# Mutating a nanobody against a winged helix-turn-helix protein

The target is a winged helix-turn-helix domain-containing protein from Phycisphaerae.

Target sequence, possibly one domain of the protein: MRETIGQAAGQIWHLLANTSEPINITDIPKRTKLTAQIAYQGLGWLAREEKIEYNQKGRSIWISLK

Starting nanobody, numbered sequentially along the chain: QVQLQESGGGLVQAGGSLRLSCAASGRTDDNYSMAWFRQTPGKEREFVAAIAWKNGKTLYADSVKGRLTISRGNAKNTVSLQMNVLKPDDTAVYYCAAFFIINDEVEYYWGQGTQVTVSS

A model of the two together, with the target as the first chain:
């Protein structure tokens, strides 16, 4: 079954909703078992819904729920 | 491992209400989320709503905000989707999903689906 952007957003949201710490953006594809392309589209969906924050720390970007 | 059983689907007139339920059995803990997706023939499954079990946080698709409400059920690892002011466009097979984190990775499971049909 091919993952949709909606399914990817759900998986990413689940990850963020059940962790107490921000997640490095580069870890999201591995932890969701999605390609980077699909994972970043899912993040885009969540960002458009204003559900996540991007926090740049040096050269890294960290994601958390608003 | 985890099995999901949806119930509550059926036929309803536009403007009416239905309440869907989904019960998860097997391996369940507090660090899971449950969600509803829906699918019409010829289209991909679309996200409807999700709830994180431990903290009650919810997420809704824009298309259903204000009409559909996801909530946690009792101690039987059950979630509900209250569907109000139903429209013909809400006609779809509704699937329950559960998301878990195992070894730092997301695992997920799907139910078999329950049909909701909204007549005009």
């Amino acid at each position: 079954m091919r993952e949709t952007i909606g399914q990817a957003a759900g998986q990413i949201w689940h990850l963020l909703a059940n962790t107490s710490e921000p997640i490095n953006i580069t870890d999201i594809p591995k932890r969701t078992k999605l390609t980077a392309q699909i994972a970043y589209q899912g993040l885009g969906w969540l960002a458009r819904e204003e559900k996540i924050e991007y926090n740049q720390k040096g050269r890294s970007i960290w994601i958390s729920l608003k | 491992q985890v099995q999901l059983q949806e119930s509550g689907g059926g036929l309803v007139q536009a403007g009416g209400s239905l309440r869907l339920s989904c019960a998860a059995s097997g391996r369940t803990d507090d660090n899971y989320s449950m969600a509803w997706f829906r699918q019409t023939p010829g289209k991909e499954r679309e996200f409807v709503a999700a709830i994180a079990w431990k903290n009650g946080k919810t997420l809704y698709a824009d298309s259903v905000k204000g009409r559909l409400t996801i909530s946690r059920g009792n101690a039987k690892n059950t979630v509900s989707l209250q569907m109000n002011v139903l429209k013909p466009d809400d006609t779809a097979v509704y699937y329950c999903a559960a998301f878990f984190i195992i070894n730092d990775e997301v695992e997920y499971y799907w139910g078999q689906g329950t049909q909701v049909t909204v007549s005009s």

All structures and binding effects described here are computational predictions, not experimental measurements.

## Trial 1: S33Q + F99Q

The starting nanobody is the first baseline. Its Ser33, in CDR1, hydrogen-bonds to target His14 and Asn18, while Phe99, in CDR3, rests on target Gly10, Gln11 and His14. Against the target, the S33Q + F99Q variant is predicted to perform far worse than the baseline and is dropped.

Both glutamines reach target His14, but Gln33 misses Asn18 and Gln99 no longer covers Gly10. Binder Asp104 also loses its backbone hydrogen bond to target Arg31. A flexible amide may cover this helix less well than a ring, or position 33 may be crowded.

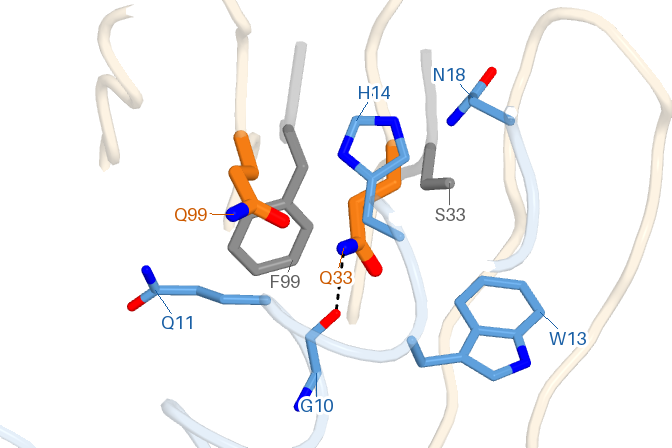
S33Q + F99Q beside target Gly10, His14 and Asn18, with old side chains gray, new ones orange and target residues blue. In every panel, a dashed line is a polar contact in that particular model; the description keeps to bonds found in a majority of the models.

## Trial 2: Y32L + F99W

Binder Tyr32, in CDR1, only grazes target His14 and Asn18, whereas Phe99 lies against the helix carrying Gly10, Gln11 and His14. After Y32L + F99W, the predicted affinity is higher, and this variant becomes the baseline.

Trp99 covers the same residues, and Leu32 stays peripheral. Binder Asn31 gains a backbone hydrogen bond to target His14, while Tyr108 trades target Gln7 for Glu3. Glycine leaves a hollow on a helix that the broader indole plausibly fills better, although neither mutation is tested alone.

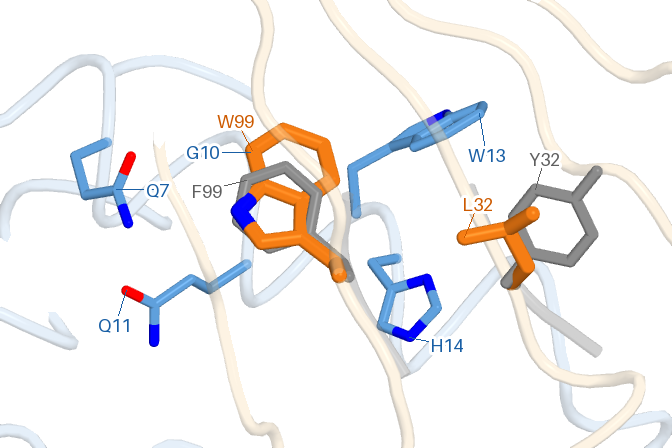
Y32L + F99W with target Gly10, Gln11 and His14.

## Trial 3: L32Y + S33L

Binder Leu32 skims target His14, and Ser33 both touches and hydrogen-bonds to that histidine. It seems that L32Y + S33L, placed in the baseline, is strongly unfavorable to predicted binding, so it is set aside.

No reliable binding arrangement emerges. Since the starting design accommodates Tyr32, suspicion falls on Leu33, which adds bulk and removes a hydrogen-bonding hydroxyl.

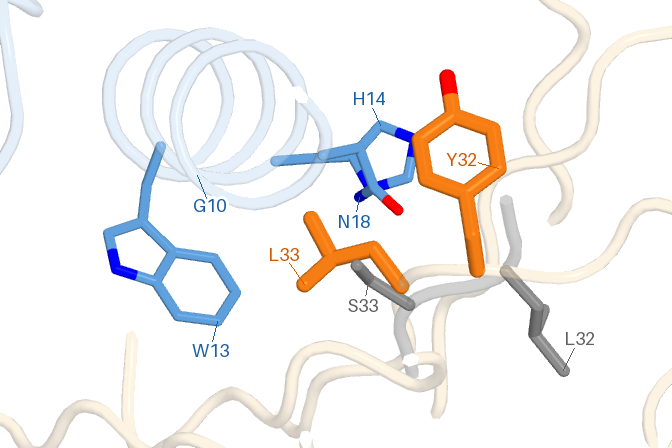
L32Y + S33L laid onto the earlier design's pose, near target Trp13, His14 and Asn18.

## Trial 4: L59W + V106Q

Binder Leu59, in CDR2, contacts target Trp13, Trp45 and Lys51. Val106, in CDR3, nestles among target Gln11, His14, Leu15 and Thr32, with backbone hydrogen bonds to Arg31 and Lys33. The L59W + V106Q variant performs far worse than the baseline in the prediction and is not kept.

The model cannot place it with confidence. Tryptophan may overfill the first site, and glutamine may be too long and polar for the second.

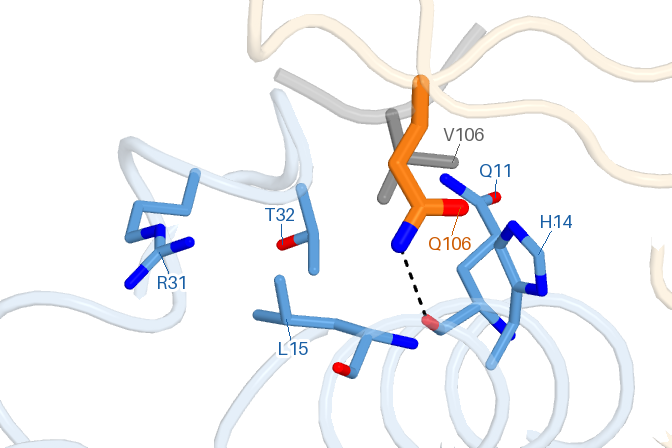
V106Q among target Gln11, His14, Leu15, Arg31 and Thr32.

## Trial 5: N31L + D104L

Binder Asn31, in CDR1, makes a backbone hydrogen bond with target His14, and Asp104, in CDR3, makes one with target Arg31. After N31L + D104L, the computed affinity is much lower, and the baseline stands.

The complex is too uncertain to assign contacts. Leucine could in principle keep both backbone bonds, so the cause may lie in loop shape, which small polar residues often help to set.

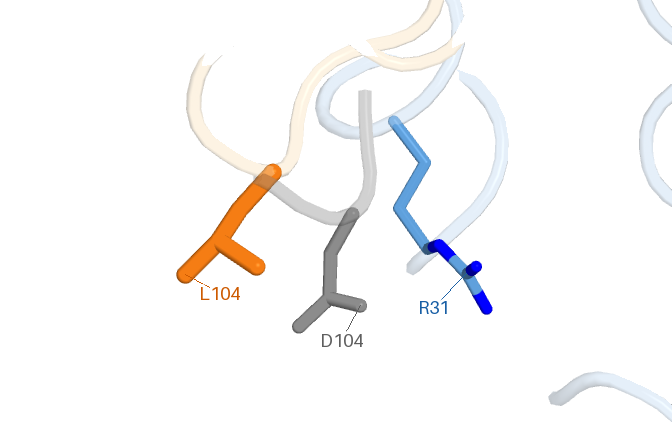
D104L laid onto the earlier design's pose, beside target Arg31.

## Trial 6: A50S + N55I

In the binder's CDR2, Ala50 sits against target Trp13, and Asn55 hydrogen-bonds to the backbone of target Ala17. A50S + N55I appears unfavorable to predicted binding and is discarded.

Ser50 still meets target Trp13, and Ile55 touches Ala17 without the hydrogen bond. Losing that bond is a plausible cost, as is putting a hydroxyl against an aromatic surface.

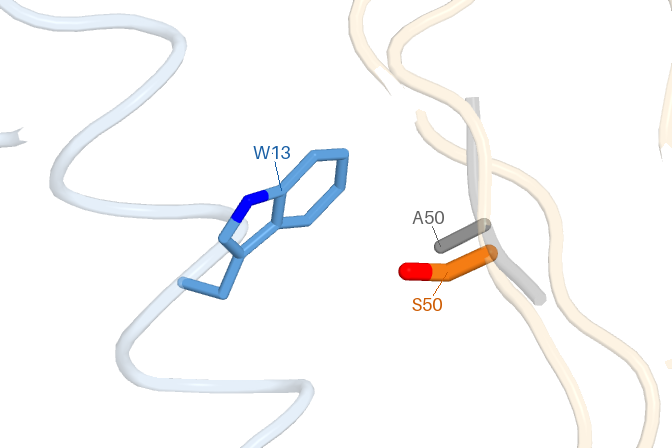
A50S next to target Trp13.

## Trial 7: W99R + F100W

Binder Trp99 covers target Gly10, Gln11 and His14, while its CDR3 neighbor Phe100 only brushes His14. Against the target, the W99R + F100W variant is predicted to fare far worse than the baseline, which is retained.

No dependable pose results. As in trial 1, position 99 loses its aromatic ring, which suggests that this patch prefers a flat, nonpolar partner. The larger Trp100 may also contribute.

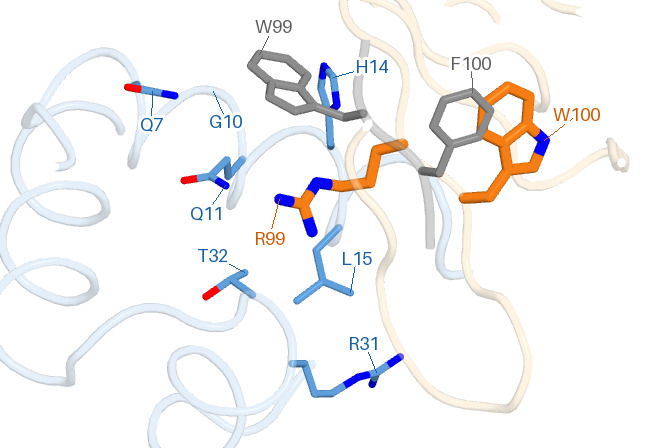
W99R + F100W with target Gly10, Gln11, His14 and Leu15.

## Trial 8: S33Q + I51Q

Binder Ser33 hydrogen-bonds to target His14, and Ile51, in CDR2, has only marginal contact with target Trp13. After S33Q + I51Q, the expected affinity is far lower, and neither mutation is kept.

The binder's placement becomes uncertain. Gln33 again accompanies a large loss, this time with Trp99 intact. However, Ile51 usually faces a nanobody's core, so a polar replacement could also unsettle CDR2.

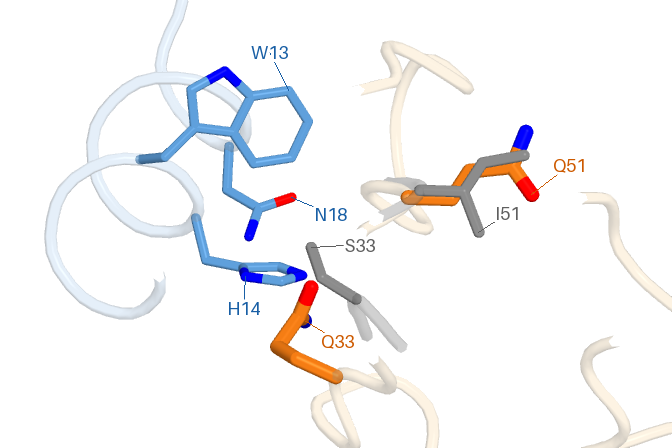
S33Q + I51Q near target Trp13, His14 and Asn18.

## Trial 9: S33V + F100H

Both binder positions adjoin target His14, Ser33 through a hydrogen bond and Phe100 only loosely. In the baseline, S33V + F100H seems highly unfavorable to modelled binding, so it is not adopted.

Again there is no trustworthy pose. Even the modestly larger valine may fit poorly, and it cannot replace serine's hydroxyl. His100 remains a possible cause too.

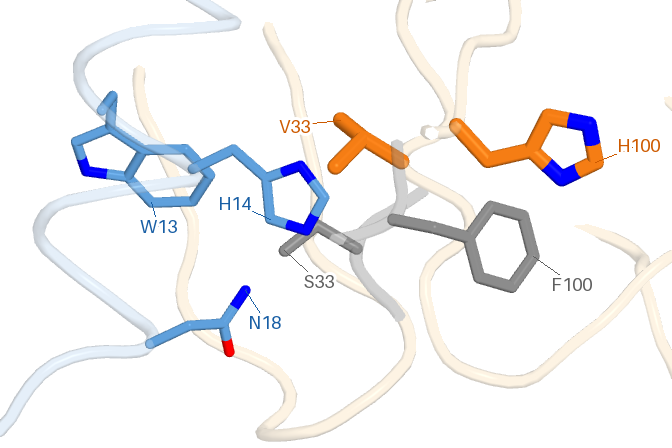
S33V + F100H beside target Trp13, His14 and Asn18.

## Trial 10: D104S + Y108H

Binder Asp104 has a backbone hydrogen bond with target Arg31. Further along CDR3, Tyr108 hydrogen-bonds to target Glu3 and leans on Gln11. The D104S + Y108H variant is predicted to perform on par with the baseline, which stays in place.

Ser104 preserves the backbone bond, and His108 hydrogen-bonds to target Gln7 and Gln11 instead of Glu3. Unless opposing effects cancel, neither the charge at 104 nor the tyrosine at 108 is essential.

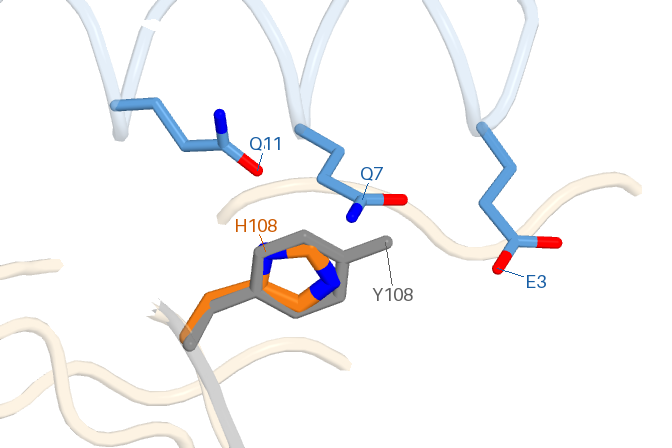
Y108H with target Glu3, Gln7 and Gln11.

## Trial 11: I51P + F100Y

Binder Ile51 lies at the fringe of target Trp13, and Phe100 at the fringe of His14. After I51P + F100Y, the predicted affinity is much lower, and the pair is dropped.

The model finds no convincing complex, which such slight contacts do not explain. Proline removes a backbone hydrogen-bond donor and may distort the strand supporting CDR2, whereas tyrosine adds only a hydroxyl.

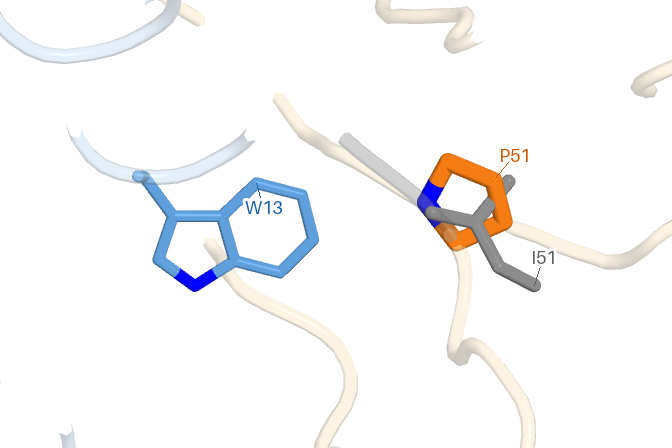
I51P laid onto the earlier design's pose, near target Trp13.

## Trial 12: N31S + K57R

Binder Asn31 hydrogen-bonds through the backbone to target His14, and Lys57, in CDR2, hardly reaches target Trp13 and Leu65. It seems that N31S + K57R is favorable to predicted binding, and both mutations join the baseline.

Ser31 keeps the backbone bond, and Arg57 settles against Leu65 on a target strand. Binder Lys54 gains contact with target Asn18, and Asp62 with Glu49. Arginine's reach and flat guanidinium group may extend the interface, though serine could share the credit.

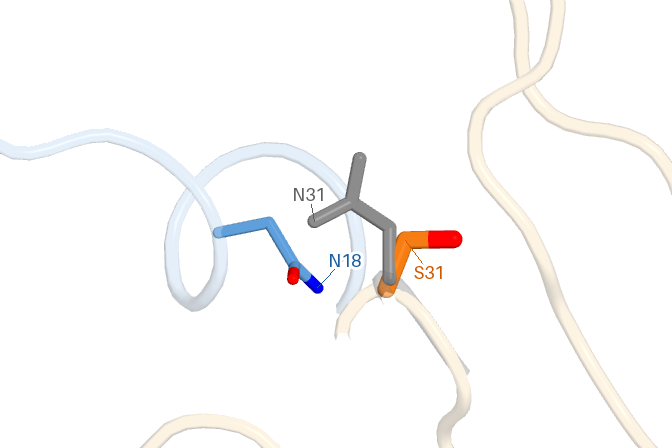
N31S beside target Asn18.

## Trial 13: A50V + Y108H

Binder Ala50 abuts target Trp13, while Tyr108 touches target Met1 and Gln11 and hydrogen-bonds to Glu3. Against the target, the A50V + Y108H variant is computed to perform worse than the baseline and is not kept.

Val50 still contacts target Trp13, now joined by binder Arg57, but His108 only grazes Gln11. Hydrogen bonds from binder Ser31 to target His14 and from Lys54 to Asn18 disappear. Since His108 is tolerated in trial 10, valine is the likelier cause, perhaps nudging the binder out of position.

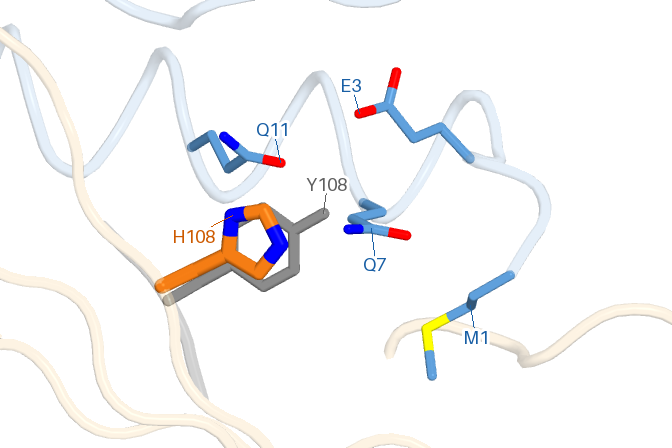
Y108H with target Met1, Glu3, Gln7 and Gln11.

## Trial 14: E105L + Y108T

Binder Glu105, in CDR3, lies along target Arg31 and Lys33 without forming a salt bridge. Tyr108 contacts target Met1, Glu3 and Gln11. After E105L + Y108T, the predicted affinity is higher, making this the new baseline.

Leu105 touches the same two basic residues, while Thr108 keeps only a faint contact with target Gln11. Binder Ser31 loses its bond to target His14, and Asp62 eases away from the like-charged Glu49. Arginine and lysine have long hydrocarbon stems, which leucine may suit better than glutamate does. The contacts alone do not show which mutation helps.

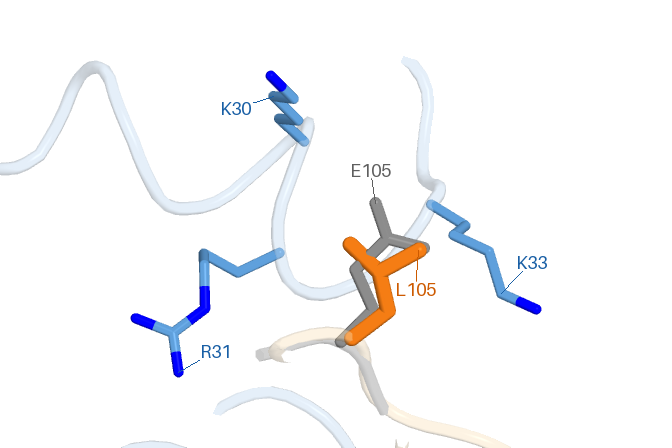
E105L against target Lys30, Arg31 and Lys33.

## Trial 15: F100Y + L105M

Binder Phe100 now makes a backbone hydrogen bond with target His14, and Leu105 rests on target Arg31 and Lys33. F100Y + L105M appears inconsequential for predicted binding, so the baseline is unchanged.

Tyr100 keeps the backbone bond, and Met105 additionally reaches target Lys30 without evident benefit. Either nonpolar side chain seems adequate at 105. The tolerance of Tyr100 here also points toward Pro51 as the problem in trial 11.

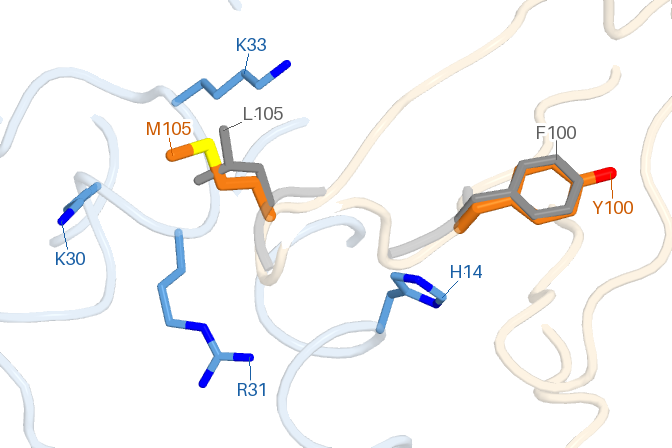
F100Y + L105M with target His14, Lys30, Arg31 and Lys33.

## Trial 16: S31G + L59P

Binder Ser31 has a backbone hydrogen bond with target Asn18, and Leu59 contacts target Trp13 and Lys51. The S31G + L59P variant is predicted to perform worse than the baseline and is set aside.

Gly31 bonds to target His14 instead, and Trp99 regains a backbone bond there. Pro59 retains target Trp13 but loses Lys51, and binder Phe47 parts from target Trp45. Proline probably thins this nonpolar contact, while glycine may loosen CDR1.

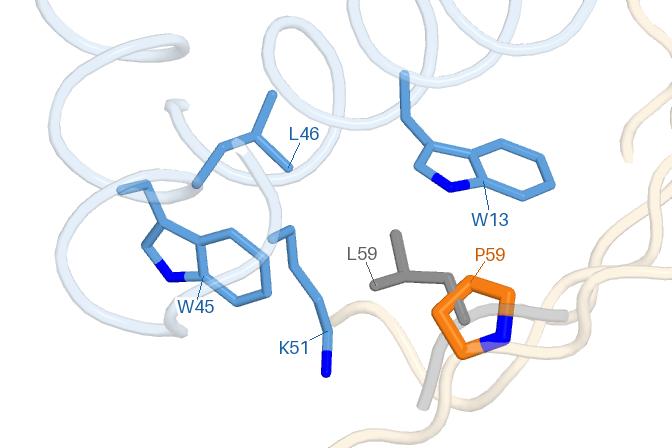
L59P among target Trp13, Trp45, Leu46 and Lys51.

## What the target wants from a binder

The best design comes from trial 14 and carries N31S + Y32L + K57R + F99W + E105L + Y108T. It is predicted to bind far better than the starting nanobody, with a confidently modelled interface.

Final sequence: QVQLQESGGGLVQAGGSLRLSCAASGRTDDSLSMAWFRQTPGKEREFVAAIAWKNGRTLYADSVKGRLTISRGNAKNTVSLQMNVLKPDDTAVYYCAAWFIINDLVETYWGQGTQVTVSS

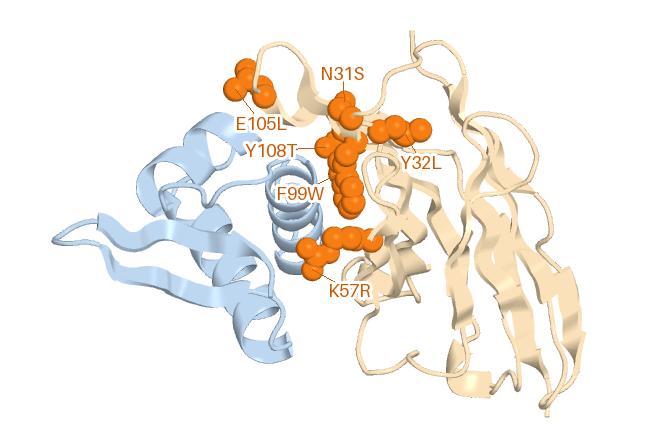
The final complex, with the target pale blue, the binder pale orange and side chains that differ from the start as orange spheres.

Because the mutations come in pairs, preferences at single positions are inferences. The predictions favor close coverage of the target helix running from Gly6 to Asn18. Binder position 99 suits an aromatic ring over target Gly10, Gln11 and His14, with tryptophan in the best design. Beside it, a small serine at 33 hydrogen-bonds to His14, and Ile101 and Val106 supply compact nonpolar contact around target Leu15.

At target Trp13, the predictions favor alanine at binder position 50 and leucine at 59. Binder Asn55 bonds to the backbone of target Ala17, and Arg57 reaches Leu65 and the backbone of Lys66. Along target Arg31 and Lys33, leucine or methionine serves at binder position 105, flanked by salt bridges from Asp104 and Glu107, although serine is tolerated at 104. Framework Phe37, Phe47 and Trp110 add aromatic contacts that no trial tests, while position 108 appears not to need a large ring.

The changes to avoid are those that accompany predicted losses: larger residues at 33, 50 or 59, long polar ones at 99 or 106, leucines together at 31 and 104, glutamine or proline at 51, and proline at 59.